Designing a nanobody against the anti-sigma F factor antagonist from Clostridia

The target is the anti-sigma F factor antagonist from Clostridia, a small protein that, in spore-forming bacteria, helps release the sporulation factor sigma F from its inhibitor. The sequence used here may be one domain of it.

Target sequence: MAYGEKYLPVNLFGGVFILQVFFSQEGPVLIARIKGEVDLSTAERLRQELEASLDHARAHLLYLDLEGVSFMDSSGLGVILGRYRRLSQKGGKVVICRPQPQVRRLLDLSGLSKIIDIVGEEPEEYLQKGGRG

The binder is a nanobody, a single antibody domain that reaches its target mainly through three loops, CDR1, CDR2 and CDR3.

Starting binder sequence: QVQLQESGGGLVQAGGSLRLSCAASGTLSGVLAMGWYRQAPGKEREFVATIDRDGYTNYADSVKGRFTISRDNAKNTVYLQMNSLKPEDTAVYYCAVYRSTGGFPDYWGQGTQVTVSS

This is the structural model for those sequences.
Amino acid sequence: MAYGEKYLPVNLFGGVFILQVFFSQEGPVLIARIKGEVDLSTAERLRQELEASLDHARAHLLYLDLEGVSFMDSSGLGVILGRYRRLSQKGGKVVICRPQPQVRRLLDLSGLSKIIDIVGEEPEEYLQKGGRG
Amino acid sequence: QVQLQESGGGLVQAGGSLRLSCAASGTLSGVLAMGWYRQAPGKEREFVATIDRDGYTNYADSVKGRFTISRDNAKNTVYLQMNSLKPEDTAVYYCAVYRSTGGFPDYWGQGTQVTVSS
Repeated sequence: MAYGEKYLPVNLFGGVFILQVFFSQEGPVLIARIKGEVDLSTAERLRQELEASLDHARAHLLYLDLEGVSFMDSSGLGVILGRYRRLSQKGGKVVICRPQPQVRRLLDLSGLSKIIDIVGEEPEEYLQKGGRG
Repeated sequence: QVQLQESGGGLVQAGGSLRLSCAASGTLSGVLAMGWYRQAPGKEREFVATIDRDGYTNYADSVKGRFTISRDNAKNTVYLQMNSLKPEDTAVYYCAVYRSTGGFPDYWGQGTQVTVSS
């Protein structure tokens, strides 16, 4: 699997893309941009794509850009929690960027917002935050 | 806090080589990777290379095959061996550290100038 700004479409109903994930990498940071709905029908594919990309990139830091995620349920929370556990075991970190209000509310209610940083910046802007001193 | 001191910059002819060093000191717990960025006049700072705590390296496409990052854990020092230098490699080179607390490169050196003449 080649990484960078790539489209990995999931086609469940004859040409309609339900979930898309786009990857890019800078150093130890893997950026995943997710578009669509994350529910029981898509969550396992998302998990597999994230795992494969983390393995290939050997990334210590995962930025999940949720700006394009219109809906998420508990299966999506499980995917996020799993990546949090994986990276935390190796001293890494997950950062959630730009969740829509309904997804942010779910993250807050689940308690994930207490263990995972949620930021309003787009991933590249957040990555440059430390360089401004 | 982390302090970074770069050295090894200078003037070199095109096709030549140069080796940069970055010594890290201070509180180094939680460091995930160290690396190099560069900034040419009038341009944005760009990623060059990183080496993580497991020794895995990552390079910008523009330098692959010409630059090699390495480290000496005993000295908390990373090195950037720059071969086959080109005038477009002219820039200030900055050492940077990625830590788990911020999830972004949050400590930077003061920079060292590399100038490649044609």

Structures and binding outcomes alike are computed here; none has been measured. Residues are numbered sequentially along each chain, not by an antibody scheme.

The site on the target is mixed. Gly27, Pro28, Arg58 and His60 lie in loops, beside strand residues Glu26, Val29, Leu61, Tyr63 and Lys93. Further along come the helix residues Tyr126, Leu127 and Lys129, then Gly130 and Gly131. In the starting model, the binder's CDR2 covers the Pro28, Arg58 and His60 side, while CDR3 runs from Pro28 and Val29 across to Leu127 and Gly130. Framework residues Tyr37, Phe47 and Trp108 add contacts at the edges. This starting binder is the first reference, and every design carries two mutations.

The first design changes two CDR2 residues, threonine 50 to alanine and aspartate 52 to arginine. It is a much poorer predicted binder, so the reference stays. Thr50 packs against the target's Gly27 and Pro28, and Asp52 hydrogen-bonds to His60. The model places neither new side chain with confidence. Arginine is larger than aspartate and reverses its charge, which probably does not suit the place beside His60.

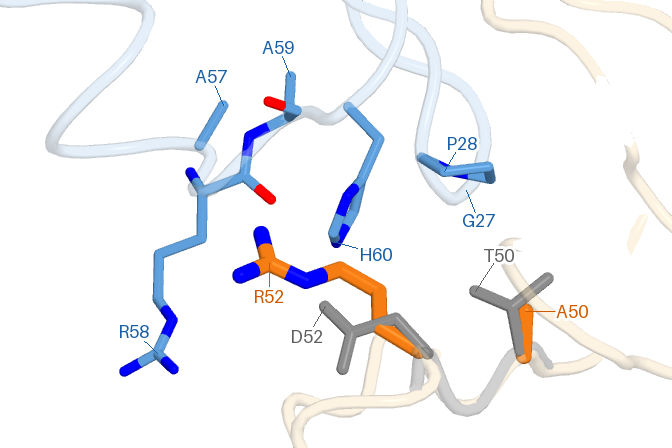
Threonine 50 to alanine and aspartate 52 to arginine, laid onto the earlier design's pose, with the old side chains gray, the new ones orange, and target residues including Gly27, Pro28 and His60 blue. In every panel, a dashed line is a polar contact in that particular model; the discussion ignores those that don't recur across predictions.

In CDR3, the next design combines tyrosine 98 to serine with serine 100 to threonine. The pair is computed to be strongly unfavorable, and the reference is kept. Tyr98 packs on the target's Pro28 and Val29, whereas Ser100 makes only slight contact with Gly91 and Lys93. Neither replacement gets a reliable position in the model. A likely factor is that serine, small and polar, cannot replace the broad aromatic surface of tyrosine.

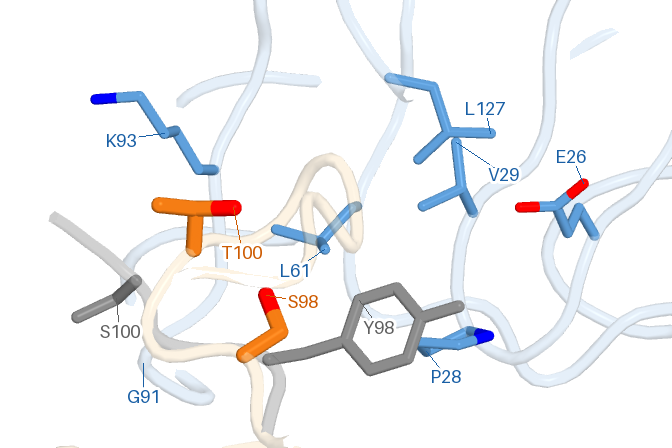
Tyrosine 98 to serine and serine 100 to threonine, laid onto the earlier design's pose, near the target's Pro28, Val29, Gly91 and Lys93.

Arginine 53 to isoleucine, in CDR2, is now paired with proline 105 to threonine, in CDR3. Computed binding goes down sharply, and the reference does not change. Arg53 packs on the target's His60 and hydrogen-bonds to the backbone of Lys90; Ile53 keeps only the packing, since its side chain has no polar group to form that bond. Pro105 packs on Leu127, but Thr105 makes only glancing contact there. The whole pose also shifts, and Phe104 loses its packing on Lys129 and Gly130.

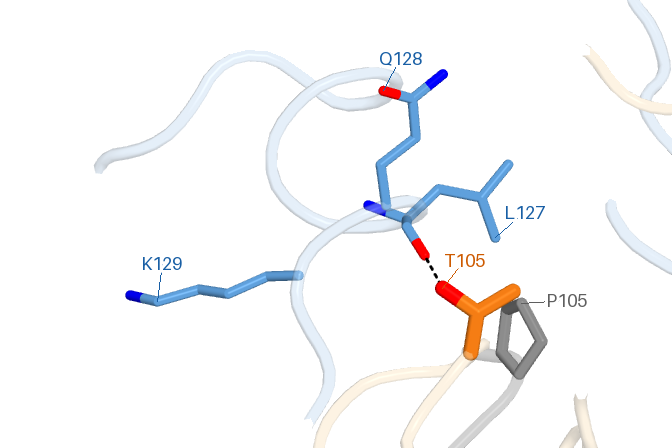
Proline 105 to threonine, near the target's Leu127, Gln128 and Lys129.

Next come glycine 102 to threonine and aspartate 106 to threonine, both in CDR3. This design is a better predicted binder and becomes the new reference. The backbone of residue 102 hydrogen-bonds to the target's Tyr126 before and after. Asp106 only grazes Gly130, and Thr106 has no steady contact at all. The contacts therefore do not explain the gain, and nothing shows which mutation brings it.

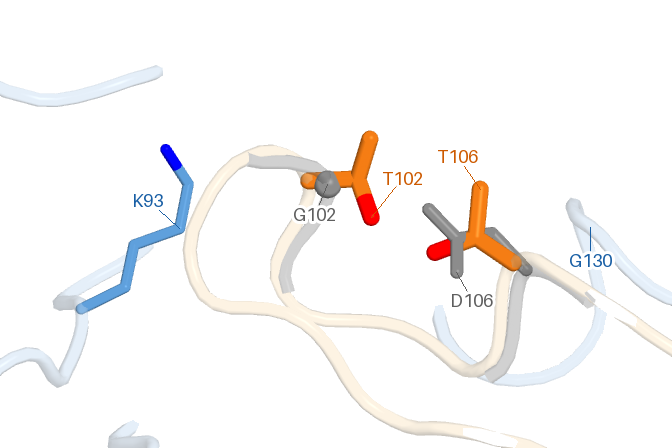
Glycine 102 to threonine and aspartate 106 to threonine, near the target's Lys93 and Gly130.

Two neighbors in CDR3 change together: phenylalanine 104 to tyrosine and proline 105 to tyrosine. The pair is predicted to weaken binding greatly, so Phe104 and Pro105 remain. Phe104 packs across the target's Tyr126, Leu127, Lys129 and Gly130, and Pro105 rests on Leu127. The model gives no trustworthy placement for either tyrosine. One possible reason is that compact Pro105 leaves little room for a large ring.

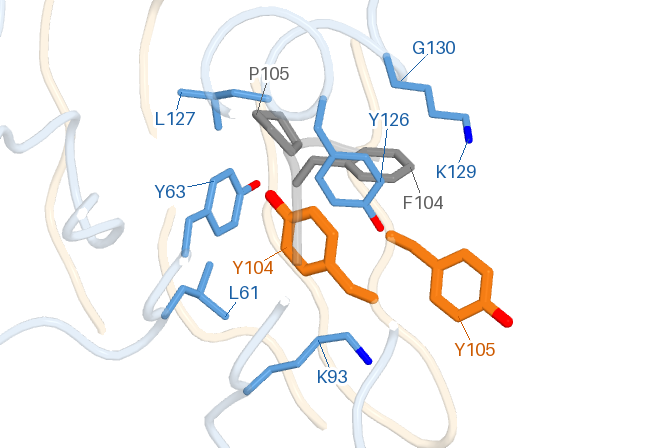
Phenylalanine 104 to tyrosine and proline 105 to tyrosine, laid onto the earlier design's pose, near the target's Tyr126, Leu127, Lys129 and Gly130.

Asparagine 58 to tyrosine, in CDR2, is tried with arginine 99 to leucine, in CDR3. The combination is predicted to strengthen binding, and it replaces the reference. Asn58 packs only on the target's Gly27. Tyr58 packs on Gln25, Gly27 and Pro28, and its side chain hydrogen-bonds to the backbone of Arg58. Residue 99 has no steady target contact in either form. The larger, aromatic Tyr58 is thus the likelier source of the gain, though the two mutations are not separated.

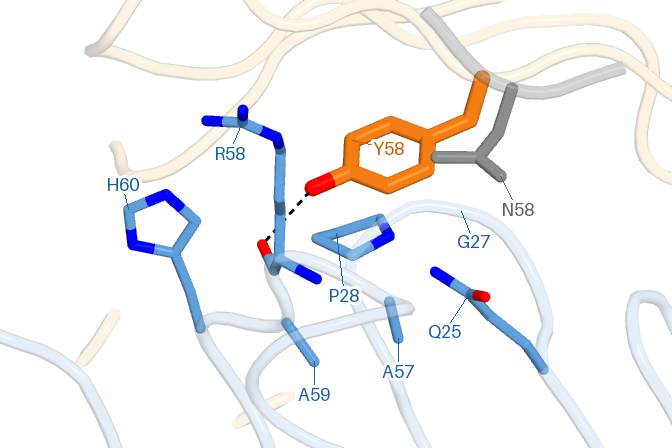
Asparagine 58 to tyrosine, near the target's Gln25, Gly27, Pro28 and Arg58.

The following design takes threonine 102 back to glycine and changes proline 105 to arginine. It is predicted to destabilize the complex severely, and the reference holds. Arg105 forms a salt bridge with the target's Asp117 and packs on Tyr126, but it also sits close to Lys93, which shares its positive charge; that repulsion may contribute. The pose shifts, and backbone hydrogen bonds from residues 101, 102 and 103 to Lys93, Tyr126 and Tyr63 are lost.

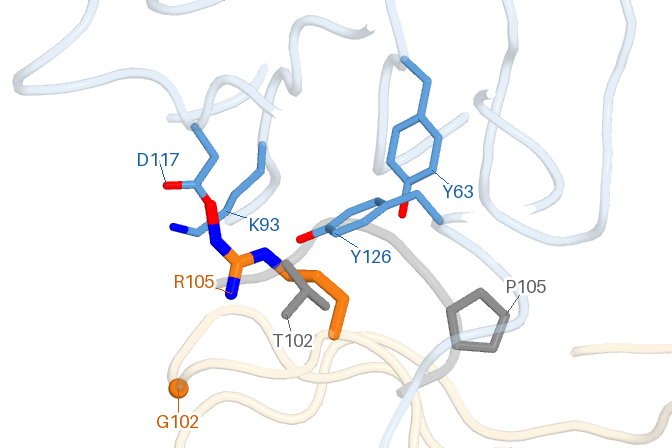
Proline 105 to arginine and threonine 102 to glycine, with the old binder laid onto the new pose, near the target's Lys93, Asp117 and Tyr126.

Tyrosine 59 to asparagine, in CDR2, goes with proline 105 to glutamate. Computed binding again goes down by a large margin, and neither mutation is kept. Residue 59 has no steady contact before or after. Glu105 gains a salt bridge with the target's Lys93 and a hydrogen bond to Tyr126, yet lies near Asp117, which is also negative. This repulsion may offset the new bonds. Meanwhile the backbones of Thr102 and Gly103 lose their bonds to Tyr126 and Tyr63.

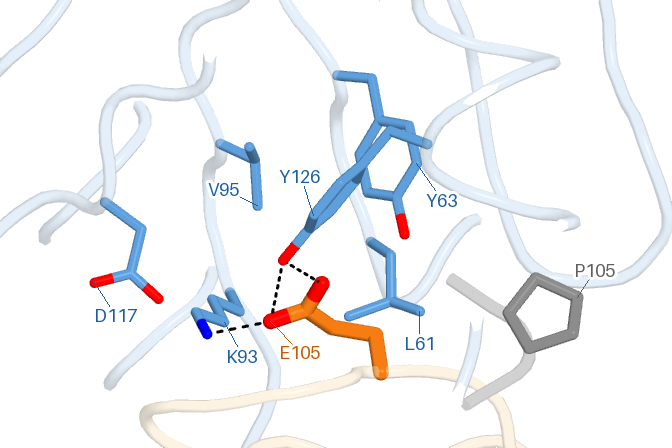
Proline 105 to glutamate, with the old binder laid onto the new pose, near the target's Lys93, Asp117 and Tyr126.

Threonine 50 to valine, in CDR2, is joined by glycine 103 to asparagine, in CDR3. The result is computed to be highly unfavorable, leaving the reference in place. In the reference, Thr50 packs on the target's Pro28, and the backbone of Gly103 hydrogen-bonds to Tyr63. Neither new residue is placed with confidence. Asparagine adds a side chain where glycine has none, and that extra bulk may not be tolerated.

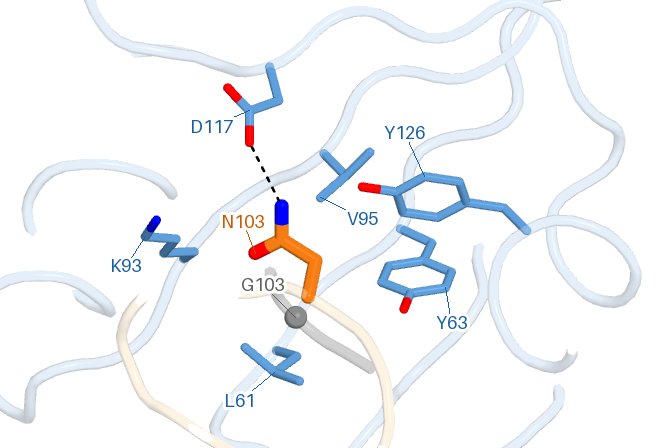
Glycine 103 to asparagine, near the target's Leu61, Tyr63 and Lys93.

Now tyrosine 56 becomes leucine, in CDR2, and serine 100 becomes threonine, in CDR3. This is a far poorer predicted binder, and the reference stands. Leu56 still packs on the target's Arg58, and Thr100 even gains packing on Gly91. Elsewhere, however, Tyr37 loses packing on Glu26, Asp52 on His60 and Tyr98 on Val29. Leucine offers no aromatic ring to Arg58, which may matter, but the local contacts alone do not account for so large a drop.

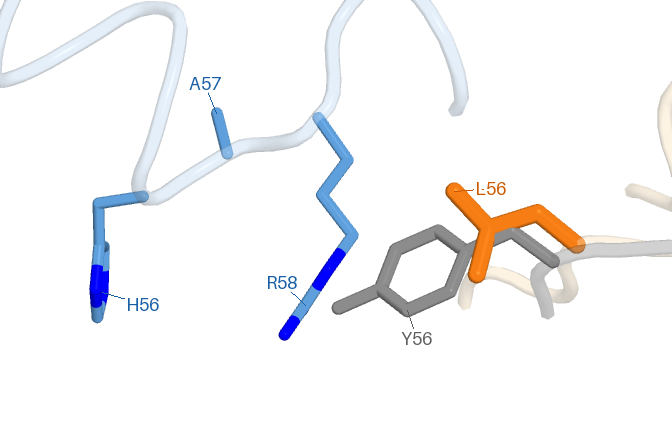
Tyrosine 56 to leucine, near the target's His56, Ala57 and Arg58.

CDR3 then takes threonine 101 to glutamate and phenylalanine 104 to tyrosine. The design is computed to be favorable against the reference and takes its place. The backbone of residue 101 keeps its hydrogen bond to the target's Lys93, and Tyr104 packs on the same residues as Phe104: Tyr126, Leu127, Lys129 and Gly130. Tyr58 loses its packing on Gln25. These contacts do not explain the improvement, nor do they divide it between the two mutations.

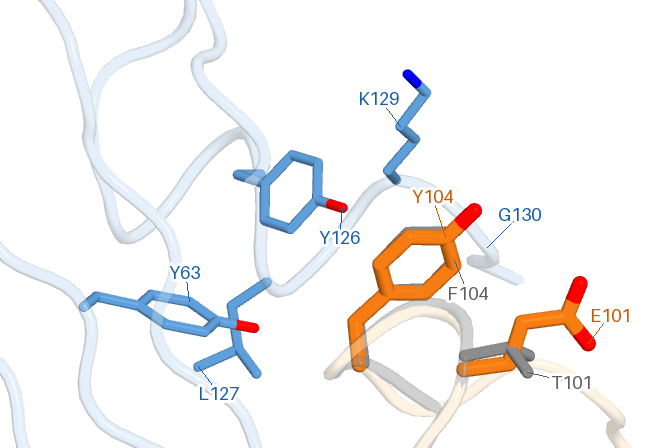
Threonine 101 to glutamate and phenylalanine 104 to tyrosine, near the target's Tyr126, Leu127, Lys129 and Gly130.

Tyrosine 98 to serine returns, this time with tyrosine 104 to phenylalanine. The pair is predicted to weaken binding heavily, so both tyrosines stay. Ser98 has no steady contact, and the packing on the target's Pro28 and Val29 goes with the lost ring. The pose shifts: Phe104 leaves Leu127, Lys129 and Gly130 for Glu26, Val29, Ile31, Tyr63 and Pro123. The missing aromatic surface at 98 is a plausible cause, though the change at 104 may share in it.

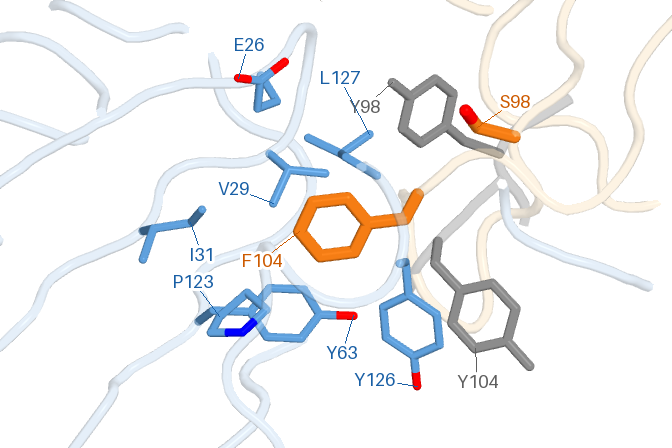
Tyrosine 98 to serine and tyrosine 104 to phenylalanine, near the target's Val29, Tyr63, Pro123, Tyr126 and Leu127.

Aspartate 54 to serine, in CDR2, is combined with glutamate 101 to aspartate, in CDR3. This design is predicted to destabilize the complex strongly, and the reference is retained. The pose moves to different surroundings: Asp101 now meets the target's Phe17, Ile18 and Thr42 and forms a salt bridge with the target's Arg45, while Ser54 reaches Glu37 and Ser70. Tyr58 loses its bond to the backbone of Arg58. Aspartate is shorter than glutamate, but that alone hardly explains such a move.

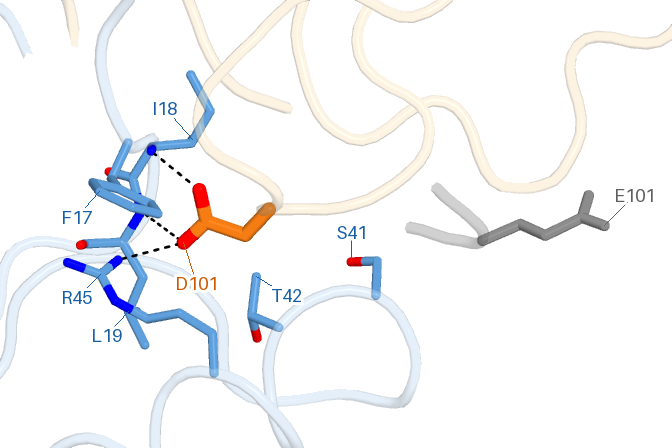
Glutamate 101 to aspartate, with the old binder laid onto the new pose, near the target's Phe17, Ile18, Ser41, Thr42 and Arg45.

Another design reverses two earlier changes, tyrosine 58 to asparagine and threonine 102 to glycine. Computed binding falls steeply, and the reference is unchanged. Asn58 packs only on the target's Gly27, giving up Pro28 and the bond to the backbone of Arg58, as expected of a smaller side chain without a ring. Gly102 loses the backbone bond to Tyr126, although the glycine of the starting binder made it. Pro105 also loses Leu127.

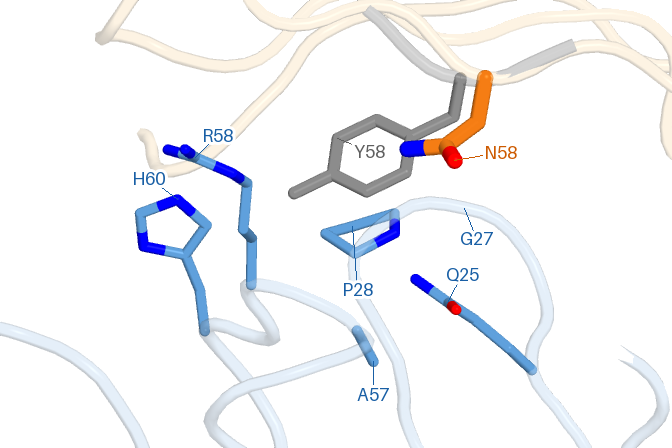
Tyrosine 58 to asparagine, near the target's Gln25, Gly27, Pro28 and Arg58.

Two CDR2 residues change next, aspartate 52 to glutamate and tyrosine 58 to tryptophan. The design is a much poorer predicted binder and does not replace the reference. Glu52 keeps the hydrogen bond to the target's His60 but loses the packing. Trp58 packs on Gln25, Gly27 and Ala57, yet gives up Pro28 and the bond to the backbone of Arg58; it lacks tyrosine's hydroxyl, which may be part of the reason. A new salt bridge between the binder's Asp54 and Arg58 does not make up for this.

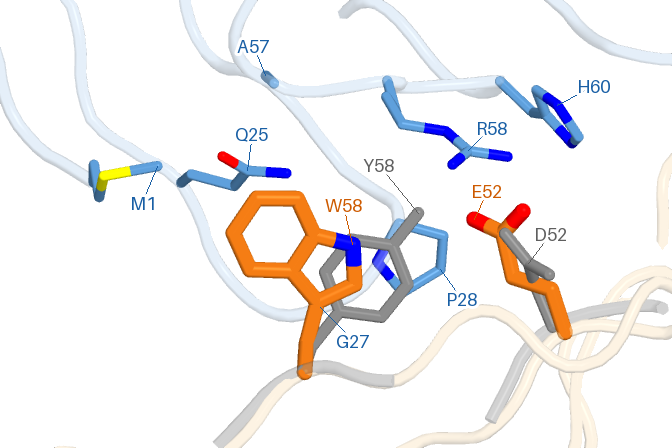
Aspartate 52 to glutamate and tyrosine 58 to tryptophan, near the target's Gln25, Gly27, Pro28, Ala57 and His60.

The overall best is therefore the design that brings in Glu101 and Tyr104, on top of Tyr58, Leu99, Thr102 and Thr106. It is predicted to bind far better than the starting binder, with a confidently modelled interface.

Final binder sequence: QVQLQESGGGLVQAGGSLRLSCAASGTLSGVLAMGWYRQAPGKEREFVATIDRDGYTYYADSVKGRFTISRDNAKNTVYLQMNSLKPEDTAVYYCAVYLSETGYPTYWGQGTQVTVSS

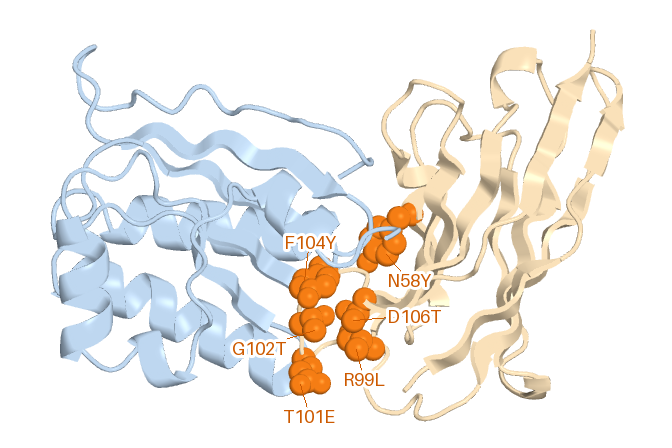
The whole final complex, with the target pale blue, the binder pale orange, and the side chains that differ from the start shown as orange spheres.

What does this target want from a binder? Every design changes two residues at once, so these lessons are what the predictions favor, not proven rules. Around Pro28 and Arg58, they favor aromatic side chains that can also hydrogen-bond: tyrosine at 58, ahead of asparagine or tryptophan, and tyrosine at 56 and 98. Beside His60, they favor a short acidic residue, Asp52, with Thr50 next to it and Arg53 reaching the backbone of Lys90. Across Tyr126, Leu127, Lys129 and Gly130, a large aromatic at 104 serves well; tyrosine is in the best design, but its advantage over phenylalanine is not isolated. At 105, compact, nonpolar proline against Leu127 is the safest choice, as threonine, tyrosine, arginine and glutamate all appear in much poorer predicted binders. Charge there is especially doubtful, because Lys93 and Asp117 both lie close by. Glycine at 103 is best left alone, and the backbone bonds of 101, 102 and 103 to Lys93, Tyr126 and Tyr63 are worth preserving. Glutamate at 101 and threonine at 102 and 106 belong to the best design, for reasons the contacts do not show.